# Fitting an antibody Fv to a helical face of VapC

The site on ribonuclease VapC posed a problem of mixed chemistry. Its largely helical surface placed nonpolar side chains beside glutamines, a glutamate and several lysines, so a binder had to cover hydrocarbon while leaving polar groups with partners or access to water. All structures and binding outcomes described here were computed, and none was measured.

Target sequence: MIGLDTNVLVRYIMQDEAKQAAKATKLIEGLTAQEPGFITLVSVVELVWVLSSSYDLAREQVVQALDVILRSKQLVVDQAEHVVRALRAYGAGSADFADCLIERTAVAAGCTKTMTFDVGASKTAGMTLIQ

Starting Fv: VH: EVQLQQSGTVLARPGASVKMSCEASGYINPLSYNHWVKQRPGQGLEWIGAINLFVGKTSYIQKFKGKAKLTAVTSTTSVYMELSSLTNEDSAVYYCTLSELGGSFEYWGQGTLVTVSA VL: EIVLTQSPVTLSVTPGDSVSLSCRASRDMDGEDHWFQQTSHESPRLLIKYTSRLLSGIPSRFSGSGSGTDFTLSINSVETEDFGMYFCQQSLITLYTFGGGTKLEIK

The predicted pose of the binder on its target:
């Protein structure tokens, strides 16, 4: 099992740099369910940020790309169950993905609520506003 | 599984333009690329360019920049290639093919024959 | 600007013979070479990707090998359905090129 940095995933998805895209594609297509690539939570958050901010992809496009990754047999996403739930909240609302994932991972750790100063996160990411 | 259906034979005059289509059926990975390949009679294969079905981004080999134009309809699985300023050198079979993320060319259309003659 | 040179241009054999088709690249391919078959009046078909990875559904009589700039497609015991054109293709960069082809024909 090997770790995949965010930039490998970006080259694979966007194919915007011909040489690195070819190398990323060869690497990922060589992975198997028995010898998969691993994607950390940090890389998931960074990937969403890069796709939305650097490539100006719509929220729906970001969800579509991550769904392909989550369904790939040769790719193992860290805490995939919580990433899937965060991705659903992200696609259905207006909160940032990081906020959705913070809330989901806090629930996974046994938190009864996640406190925030952010009104938007309290509305659509499942957080509780500090009054 | 994935099948690619291309538009029919085209007879054209020098200097004209032609637009041909490629339609996919079956499940398409949303991050897939549609590629176009030229084959002149009795000759080899020449890659023209590709369009990313995800974001509509195109790439072309230098020879075909300004000659070929790839477009996709975002609400369908249809992709188009337009060839402009036709010459006898453009008489060929043009294949569309599909790959996941620019990788291997696993799915091929049946080809579109273009004949340019006076 | 990657040039792929295939040899021989034509290979005449009898069914049952074993053959090897060569592809030479203008630079080191780092395993980014692929092989296609095109039988008469049909679209190309991918046989082998990344030097030696046989696609699902392709008969085991086909195999690929090589490294650096020299690559080989081998057919162990040619069958009548195998006659046609064979092309190598590079994906070292996403501006792809094909070799000129080898015609495998019945003797």
């Amino acid at each position: 099992m090997i770790g995949l940095d965010t930039n490998v995933l970006v080259r694979y998805i966007m194919q915007d740099e011909a040489k690195q895209a070819a190398k990323a594609t060869k690497l990922i297509e060589g992975l198997t369910a028995q010898e998969p690539g691993f994607i950390t939570l940090v890389s998931v958050v960074e990937l969403v940020w890069v796709l939305s901010s650097s490539y100006d992809l719509a929220r729906e496009q970001v969800v579509q790309a991550l769904d392909v990754i989550l369904r790939s047999k040769q790719l193992v996403v860290d805490q995939a169950e919580h990433v899937v739930r965060a991705l659903r909240a992200y696609g259905a609302g207006s909160a940032d993905f990081a906020d959705c994932l913070i809330e989901r991972t806090a629930v996974a750790a046994g938190c009864t609520k996640t406190m925030t100063f952010d009104v938007g996160a309290s509305k659509t990411a499942g957080m509780t506003l500090i009054q | 599984e994935v099948q690619l259906q291309q538009s029919g034979t085209v007879l054209a005059r020098p200097g004209a333009s032609v637009k041909m289509s490629c339609e996919a059926s079956g499940y398409i990975n949303p991050l897939s690329y549609n590629h176009w390949v030229k084959q002149r009679p009795g000759q080899g294969l020449e890659w023209i360019g590709a369009i990313n079905l995800f974001v509509g981004k195109t790439s072309y080999i230098q020879k075909f920049k300004g000659k070929a134009k790839l477009t996709a309809v975002t609400s369908t699985t249809s992709v188009y290639m337009e060839l402009s300023s036709l010459t006898n050198e453009d008489s060929a079979v043009y294949y569309c093919t599909l790959s996941e993320l620019g990788g291997s060319f696993e799915y091929w259309g049946q080809g579109t024959l273009v004949t340019v003659s006076a | 600007e990657i040039v792929l040179t295939q040899s021989p241009v034509t290979l005449s054999v009898t069914p049952g013979d074993s053959v090897s088709l060569s592809c030479r690249a203008s630079r080191d391919m780092d395993g980014e070479d692929h092989w296609f078959q095109q039988t008469s009046h049909e679209s190309p078909r991918l046989l082998i990707k990344y030097t030696s990875r046989l696609l699902s559904g392709i008969p085991s009589r086909f195999s690929g090998s090589g490294s650096g700039t020299d690559f080989t497609l081998s057919i162990n015991s040619v069958e009548t359905e195998d006659f046609g054109m064979y092309f190598c293709q590079q994906s070292l960069i996403t501006l792809y090129t094909f070799g000129g082809g080898t015609k495998l024909e019945i003797k």

Residues are numbered sequentially along each chain, not by an antibody scheme. Each variant was built on the current lead and compared with it.

## Light-chain D33->V

The first swap replaced light-chain D33, a CDR-L1 residue with no consistent target contact. The variant underperformed badly in silico and could not be placed reliably on VapC. The aspartate may have supported the loop's shape, but no contact explained the loss.

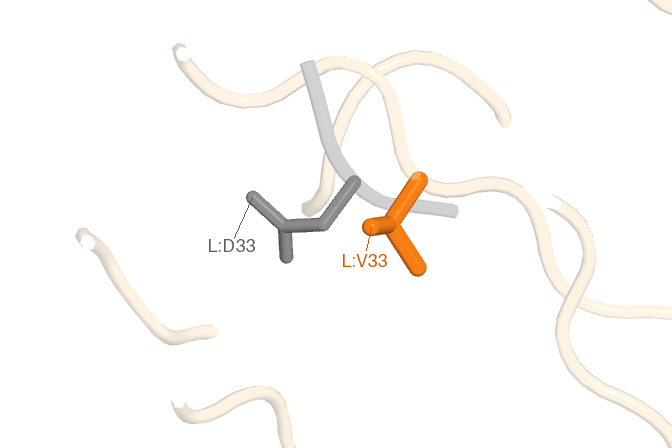
Light-chain D33->V is shown with the old side chain gray and the new one orange; target residues, blue in close-ups, are too distant to appear here. These views use one predicted model apiece and draw its polar contacts as dashes; some don't hold up in repeat predictions, and the text doesn't count them.

## Heavy-chain G102->F

Heavy-chain G102, in CDR-H3, only grazed target Q15. Phenylalanine here was predicted to be strongly deleterious. No dependable binding geometry emerged, perhaps because the loop needed glycine's small size or backbone freedom.

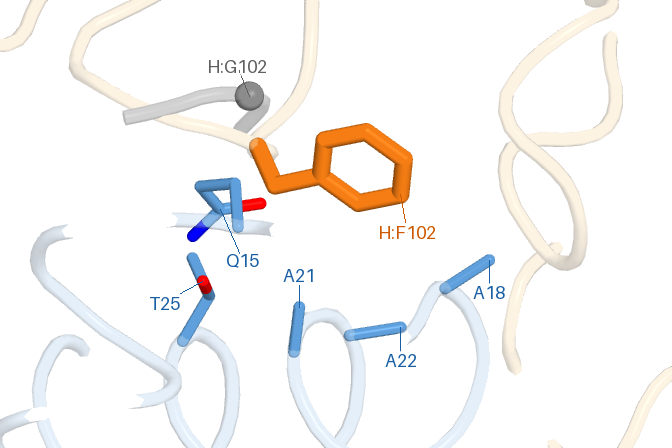
Heavy-chain G102->F is shown with target Q15, A18, A21, A22 and T25.

## Heavy-chain P30->I

In CDR-H1, heavy-chain P30 rested against target Q64 and V68. The isoleucine variant ranked lower, leaving the starting design as the current lead. Its placement was uncertain; proline's ring may have held the backbone in a useful shape.

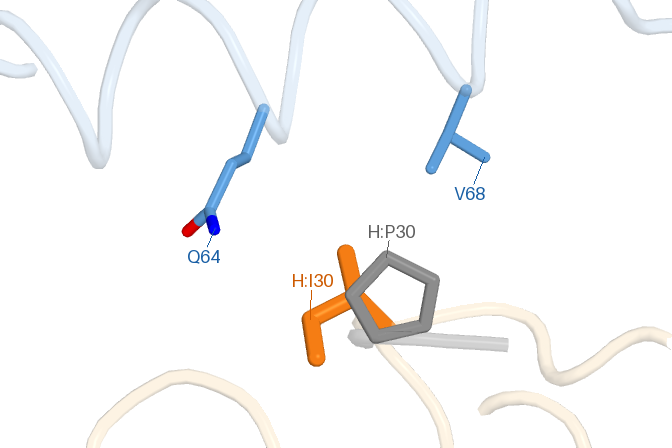
Heavy-chain P30->I appears beside target Q64 and V68.

## Light-chain E32->F

Light-chain E32, in CDR-L1, lay against target K26. Swapping it for phenylalanine was expected to enhance affinity, and this variant became the current lead.

The ring covered target A22, K23 and K26. Lysine carries a long hydrocarbon stem beneath its charge, and these stems probably joined the alanine to form a nonpolar shelf. Elsewhere, light-chain R53 gained a hydrogen bond to the target K26 backbone. Heavy-chain Y33 lost its hydrogen bond to the target M14 backbone, and light-chain T94 drew back from target A18.

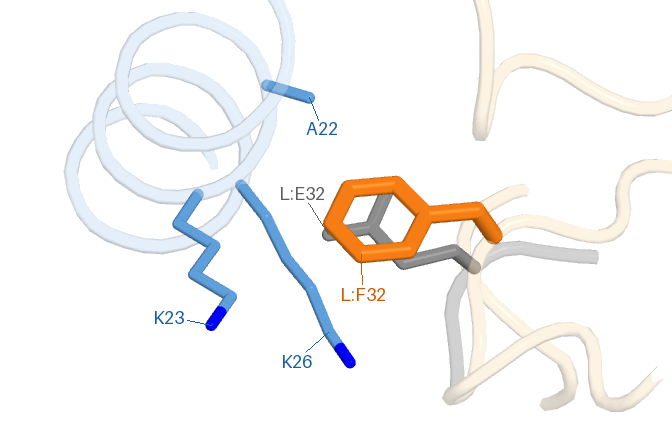
Light-chain E32->F is shown with target A22, K23 and K26.

## Heavy-chain G102->F with light-chain F32 in place

In the new lead, heavy-chain G102 brushed target Q15 and T25. Phenylalanine underperformed in silico in this setting too. It did settle against Q15, and heavy-chain L101 reached target E29, but these gains apparently failed to repay the cost of replacing glycine.

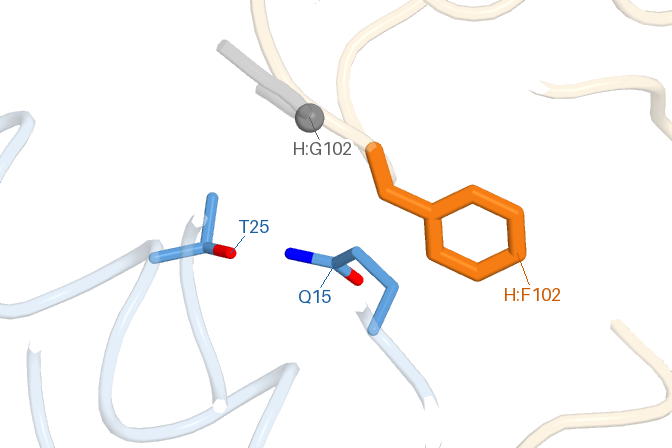
Heavy-chain G102->F appears with target Q15 and T25.

## Heavy-chain F54->I

Heavy-chain F54, in CDR-H2, nestled against target M14, L57 and Q61. Isoleucine was expected to reduce affinity sharply. The complex could not be modelled with confidence, so the cause remained uncertain, though a shorter, branched side chain might not span the patch as the ring did.

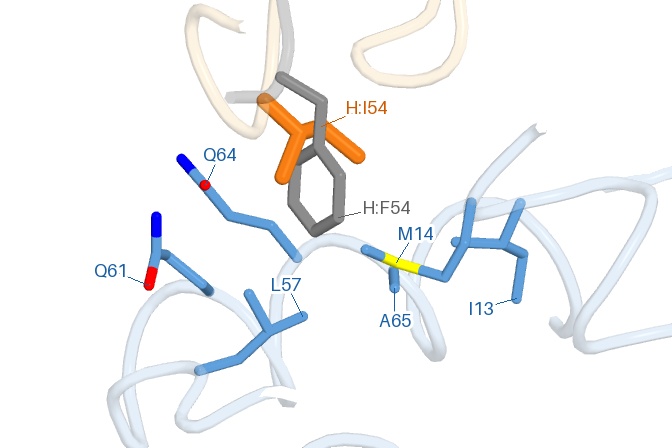
Heavy-chain F54->I is shown among target I13, M14, L57, Q61, Q64 and A65.

## Heavy-chain L31->I

Heavy-chain L31, in CDR-H1, touched the nonpolar target residues I13, A65 and V68. Exchanging it for isoleucine was predicted to be neutral, and leucine stayed. The isomer met the same partners, suggesting that this patch tolerated either branching pattern.

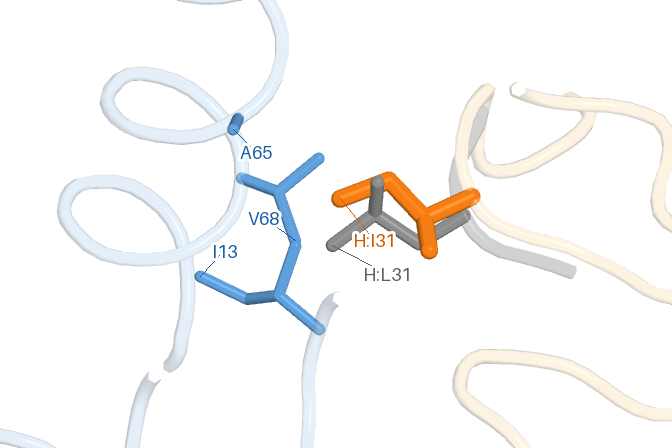
Heavy-chain L31->I appears beside target I13, A65 and V68.

## Heavy-chain G102->Y

Tyrosine was next placed at heavy-chain G102, which skimmed target Q15 and T25. This variant ranked below the current lead. Even the large phenol made only glancing contact with those residues, so it probably burdened the loop for little return.

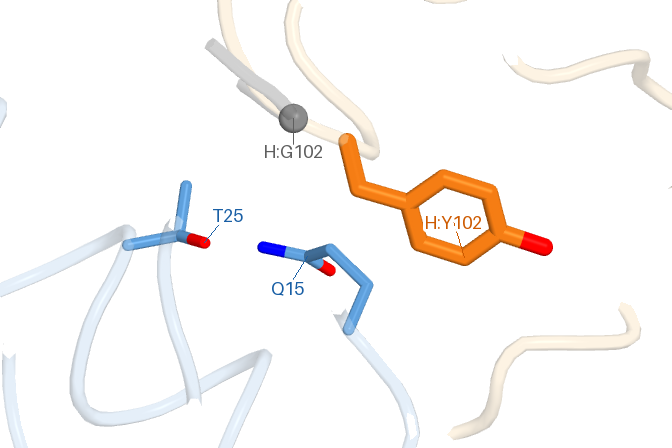
Heavy-chain G102->Y is shown with target Q15 and T25.

## Light-chain G31->D

Light-chain G31, in CDR-L1, made only marginal contact with target K26. The aspartate variant outperformed the current lead in silico and took its place.

D31 lay against K26 and formed a salt bridge with it, while the backbone of light-chain D30 gave up its hydrogen bond to that lysine. The likely advantage was that the loop now matched both parts of K26, with a carboxylate for its charge and the neighboring phenylalanine for its stem.

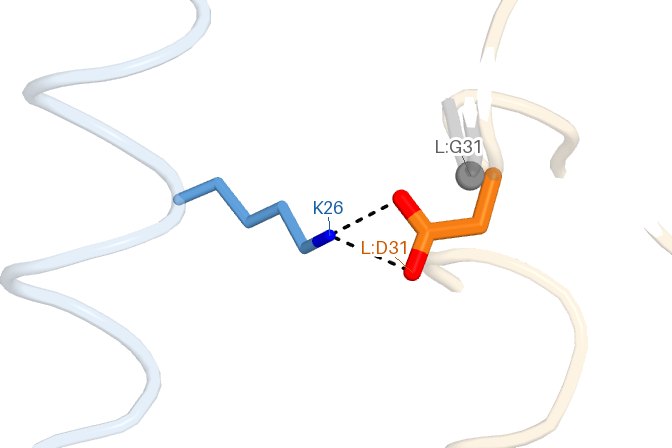
Light-chain G31->D appears next to target K26.

## Heavy-chain G102->F with light-chain D31 and F32 in place

Heavy-chain G102 still lay at the fringe of target Q15 and T25 when phenylalanine was introduced again. The swap was predicted to be deleterious. The ring leaned on Q15 as before, and the altered light chain apparently did not remove the preference for glycine.

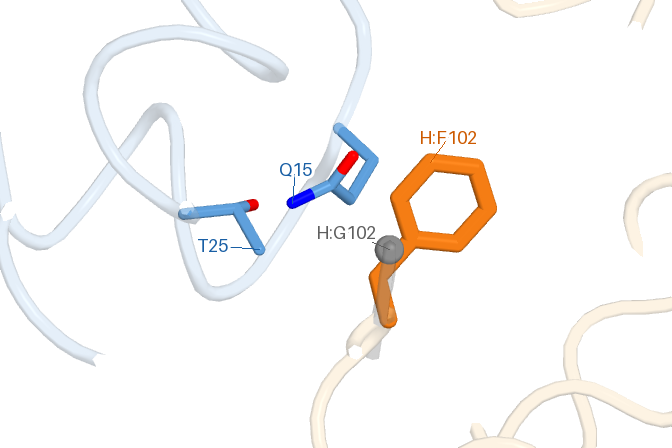
Heavy-chain G102->F is drawn alongside target Q15 and T25.

## Heavy-chain Y33->I

Heavy-chain Y33, in CDR-H1, sat against target Q15. Isoleucine was predicted to be strongly beneficial, and the variant became the current lead.

I33 also sat against Q15, so the contacts did not explain the large gain. With tyrosine's hydrogen bond to target M14 already gone, a compact aliphatic group may have fitted more easily, without a hydroxyl to satisfy.

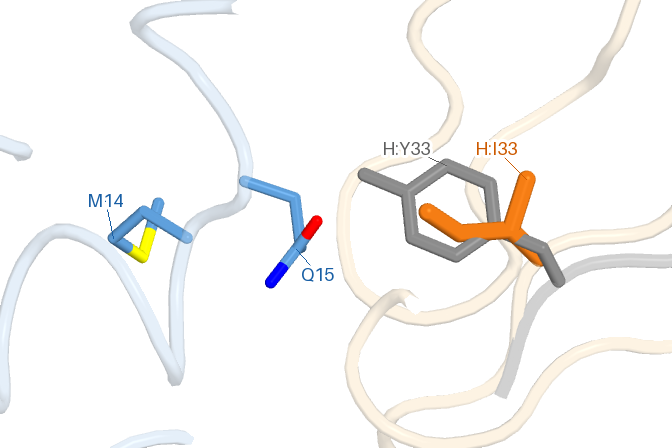
Heavy-chain Y33->I is shown with target M14 and Q15.

## Light-chain Y50->R

Light-chain Y50, in CDR-L2, pressed against target K26. With arginine there, the design ranked far lower.

R50 formed a salt bridge with target E29, and light-chain D30 gained packing and a salt bridge with target K26. However, heavy-chain N29 parted from target V68, and heavy-chain I33 from target Q15. Heavy-chain L101 traded its backbone hydrogen bond to Q15 for packing. The new charge pairs probably came with a shift in position that cost more than they supplied.

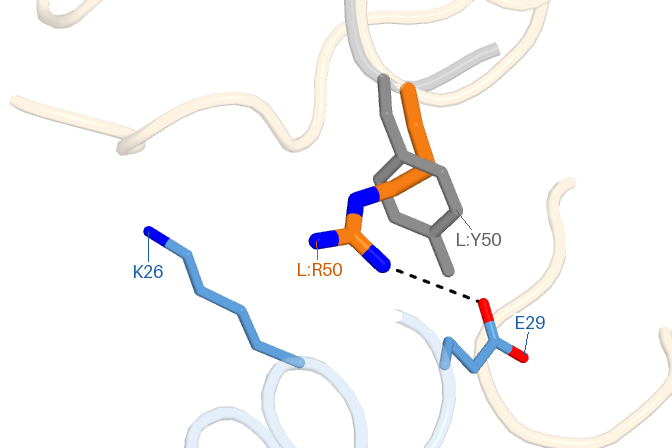
Light-chain Y50->R appears with target K26 and E29, with the old binder superimposed on the new pose.

## Light-chain F32->Q

Glutamine replaced light-chain F32, which covered target A22, K23 and K26. This swap was expected to reduce affinity greatly.

Q32 scarcely reached A22 and K26. Among other changes, light-chain K49 lost its salt bridge to target E29, and heavy-chain L101 its backbone hydrogen bond to target T25. New contacts, including a salt bridge from light-chain D30 to target K26, did not compensate. Both glutamate and glutamine had now ranked below phenylalanine, supporting the idea of a nonpolar shelf.

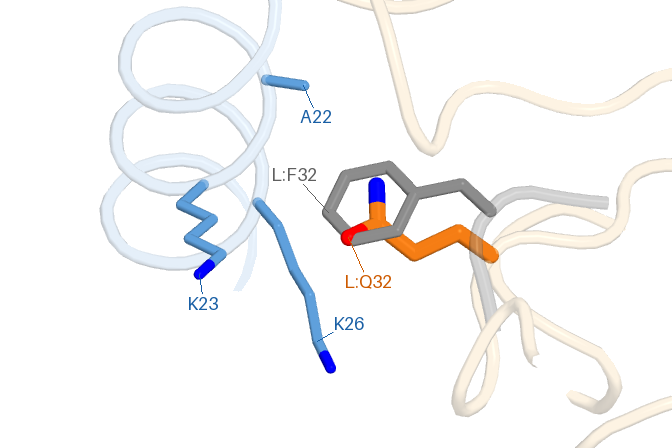
Light-chain F32->Q is shown beside target A22, K23 and K26.

## Light-chain D30->E

Light-chain D30, in CDR-L1, lightly touched target K23. The glutamate variant ranked about level with the current lead and was not retained. Its longer side chain formed a salt bridge with K23, and light-chain R53 no longer lay near the like charge of target K26. Exposed charge pairs compete with water, which might explain the lack of gain.

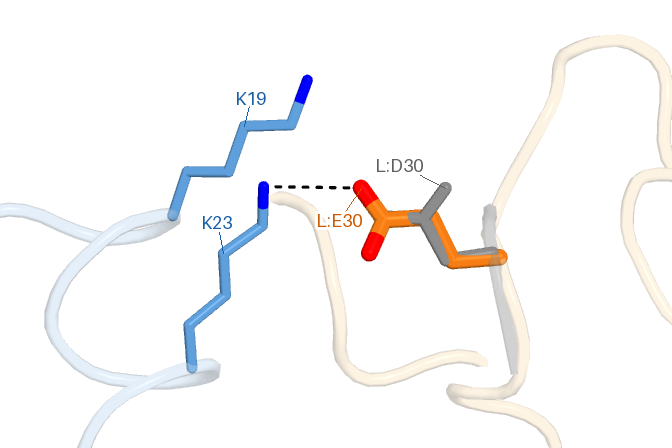
Light-chain D30->E appears with target K19 and K23.

## Heavy-chain S104->P

Heavy-chain S104, in CDR-H3, just reached target E29. Proline made no clear difference in silico, so serine remained. P104 was equally peripheral, although light-chain L92 gained contact with target K23. The loop seemed to tolerate rigidity here without profiting from it.

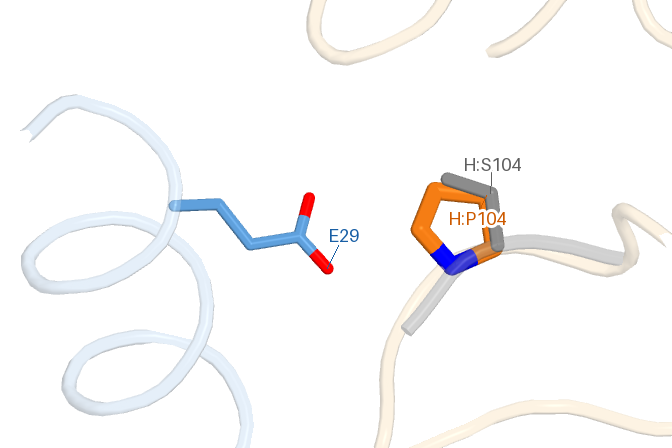
Heavy-chain S104->P is shown near target E29.

## Light-chain T94->I

Light-chain T94, in CDR-L3, grazed target A18. Isoleucine was expected to leave affinity essentially unchanged and was not carried forward. It made fuller contact with A18, but an alanine probably offered too little surface to matter.

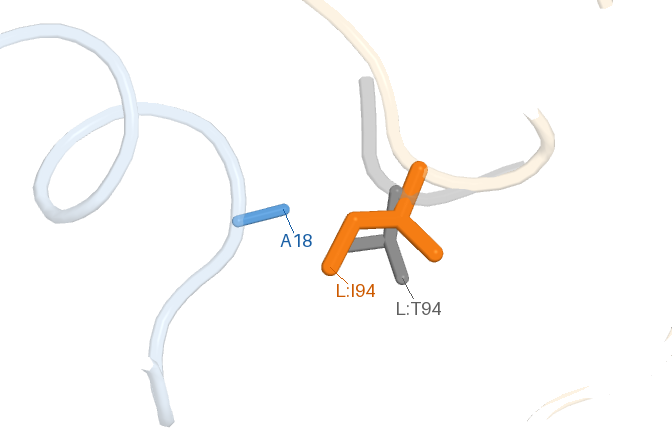
Light-chain T94->I appears beside target A18.

## Heavy-chain G102->I

Heavy-chain G102, still in faint contact with target Q15 and T25, was swapped for isoleucine. The variant underperformed in silico. I102 lay against Q15, but heavy-chain I33 lost its contact there, and heavy-chain L101 lost its backbone hydrogen bonds to Q15 and T25. As with the aromatic swaps, added bulk or reduced flexibility was the likely cost.

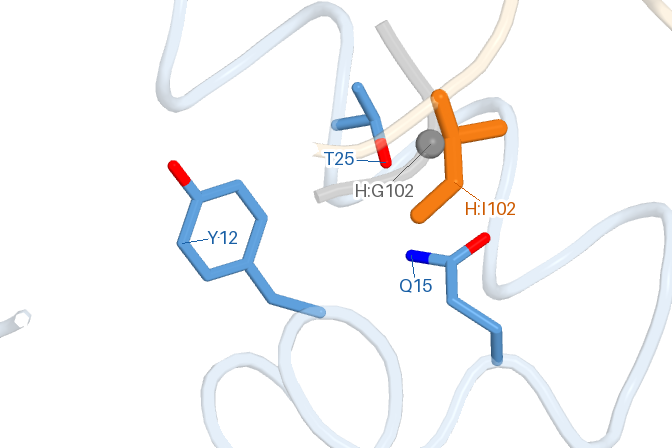
Heavy-chain G102->I is shown with target Y12, Q15 and T25.

## Light-chain G31->D/E32->F with heavy-chain Y33->I

The best design combined these three swaps. It ranked far higher than the starting Fv, and its interface was predicted with confidence.

Final Fv: VH: EVQLQQSGTVLARPGASVKMSCEASGYINPLSINHWVKQRPGQGLEWIGAINLFVGKTSYIQKFKGKAKLTAVTSTTSVYMELSSLTNEDSAVYYCTLSELGGSFEYWGQGTLVTVSA VL: EIVLTQSPVTLSVTPGDSVSLSCRASRDMDDFDHWFQQTSHESPRLLIKYTSRLLSGIPSRFSGSGSGTDFTLSINSVETEDFGMYFCQQSLITLYTFGGGTKLEIK

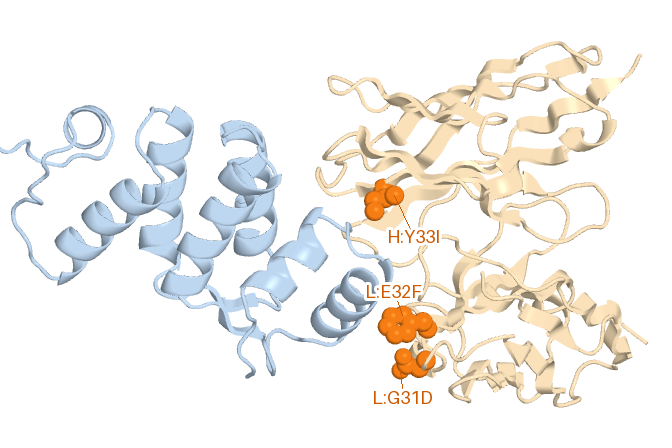
The final complex shows the target in pale blue and the binder in pale orange, with side chains changed from the start as orange spheres.

## What VapC asked of a binder

On the heavy chain, the predictions favored nonpolar side chains of particular shapes. P30 met target Q64 and V68, leucine or isoleucine at 31 met target I13, A65 and V68, and isoleucine at 33 met target Q15. Aromatic F54 spanned target M14, L57, Q61 and A65. Heavy-chain L101 rested on target Y12 and made backbone hydrogen bonds to target Q15 and T25, with glycine preferred beside it at 102.

On the light chain, they favored surrounding target K26 with an acid at 31 and aromatic rings at 32 and 50, while light-chain K49 paired with target E29.

The predictions argued against bulk at heavy-chain 102, isoleucine at heavy-chain 30 or 54, glutamate or glutamine at light-chain 32, valine at light-chain 33 and arginine at light-chain 50. An added contact or salt bridge did not by itself ensure a predicted gain, particularly when existing contacts were displaced.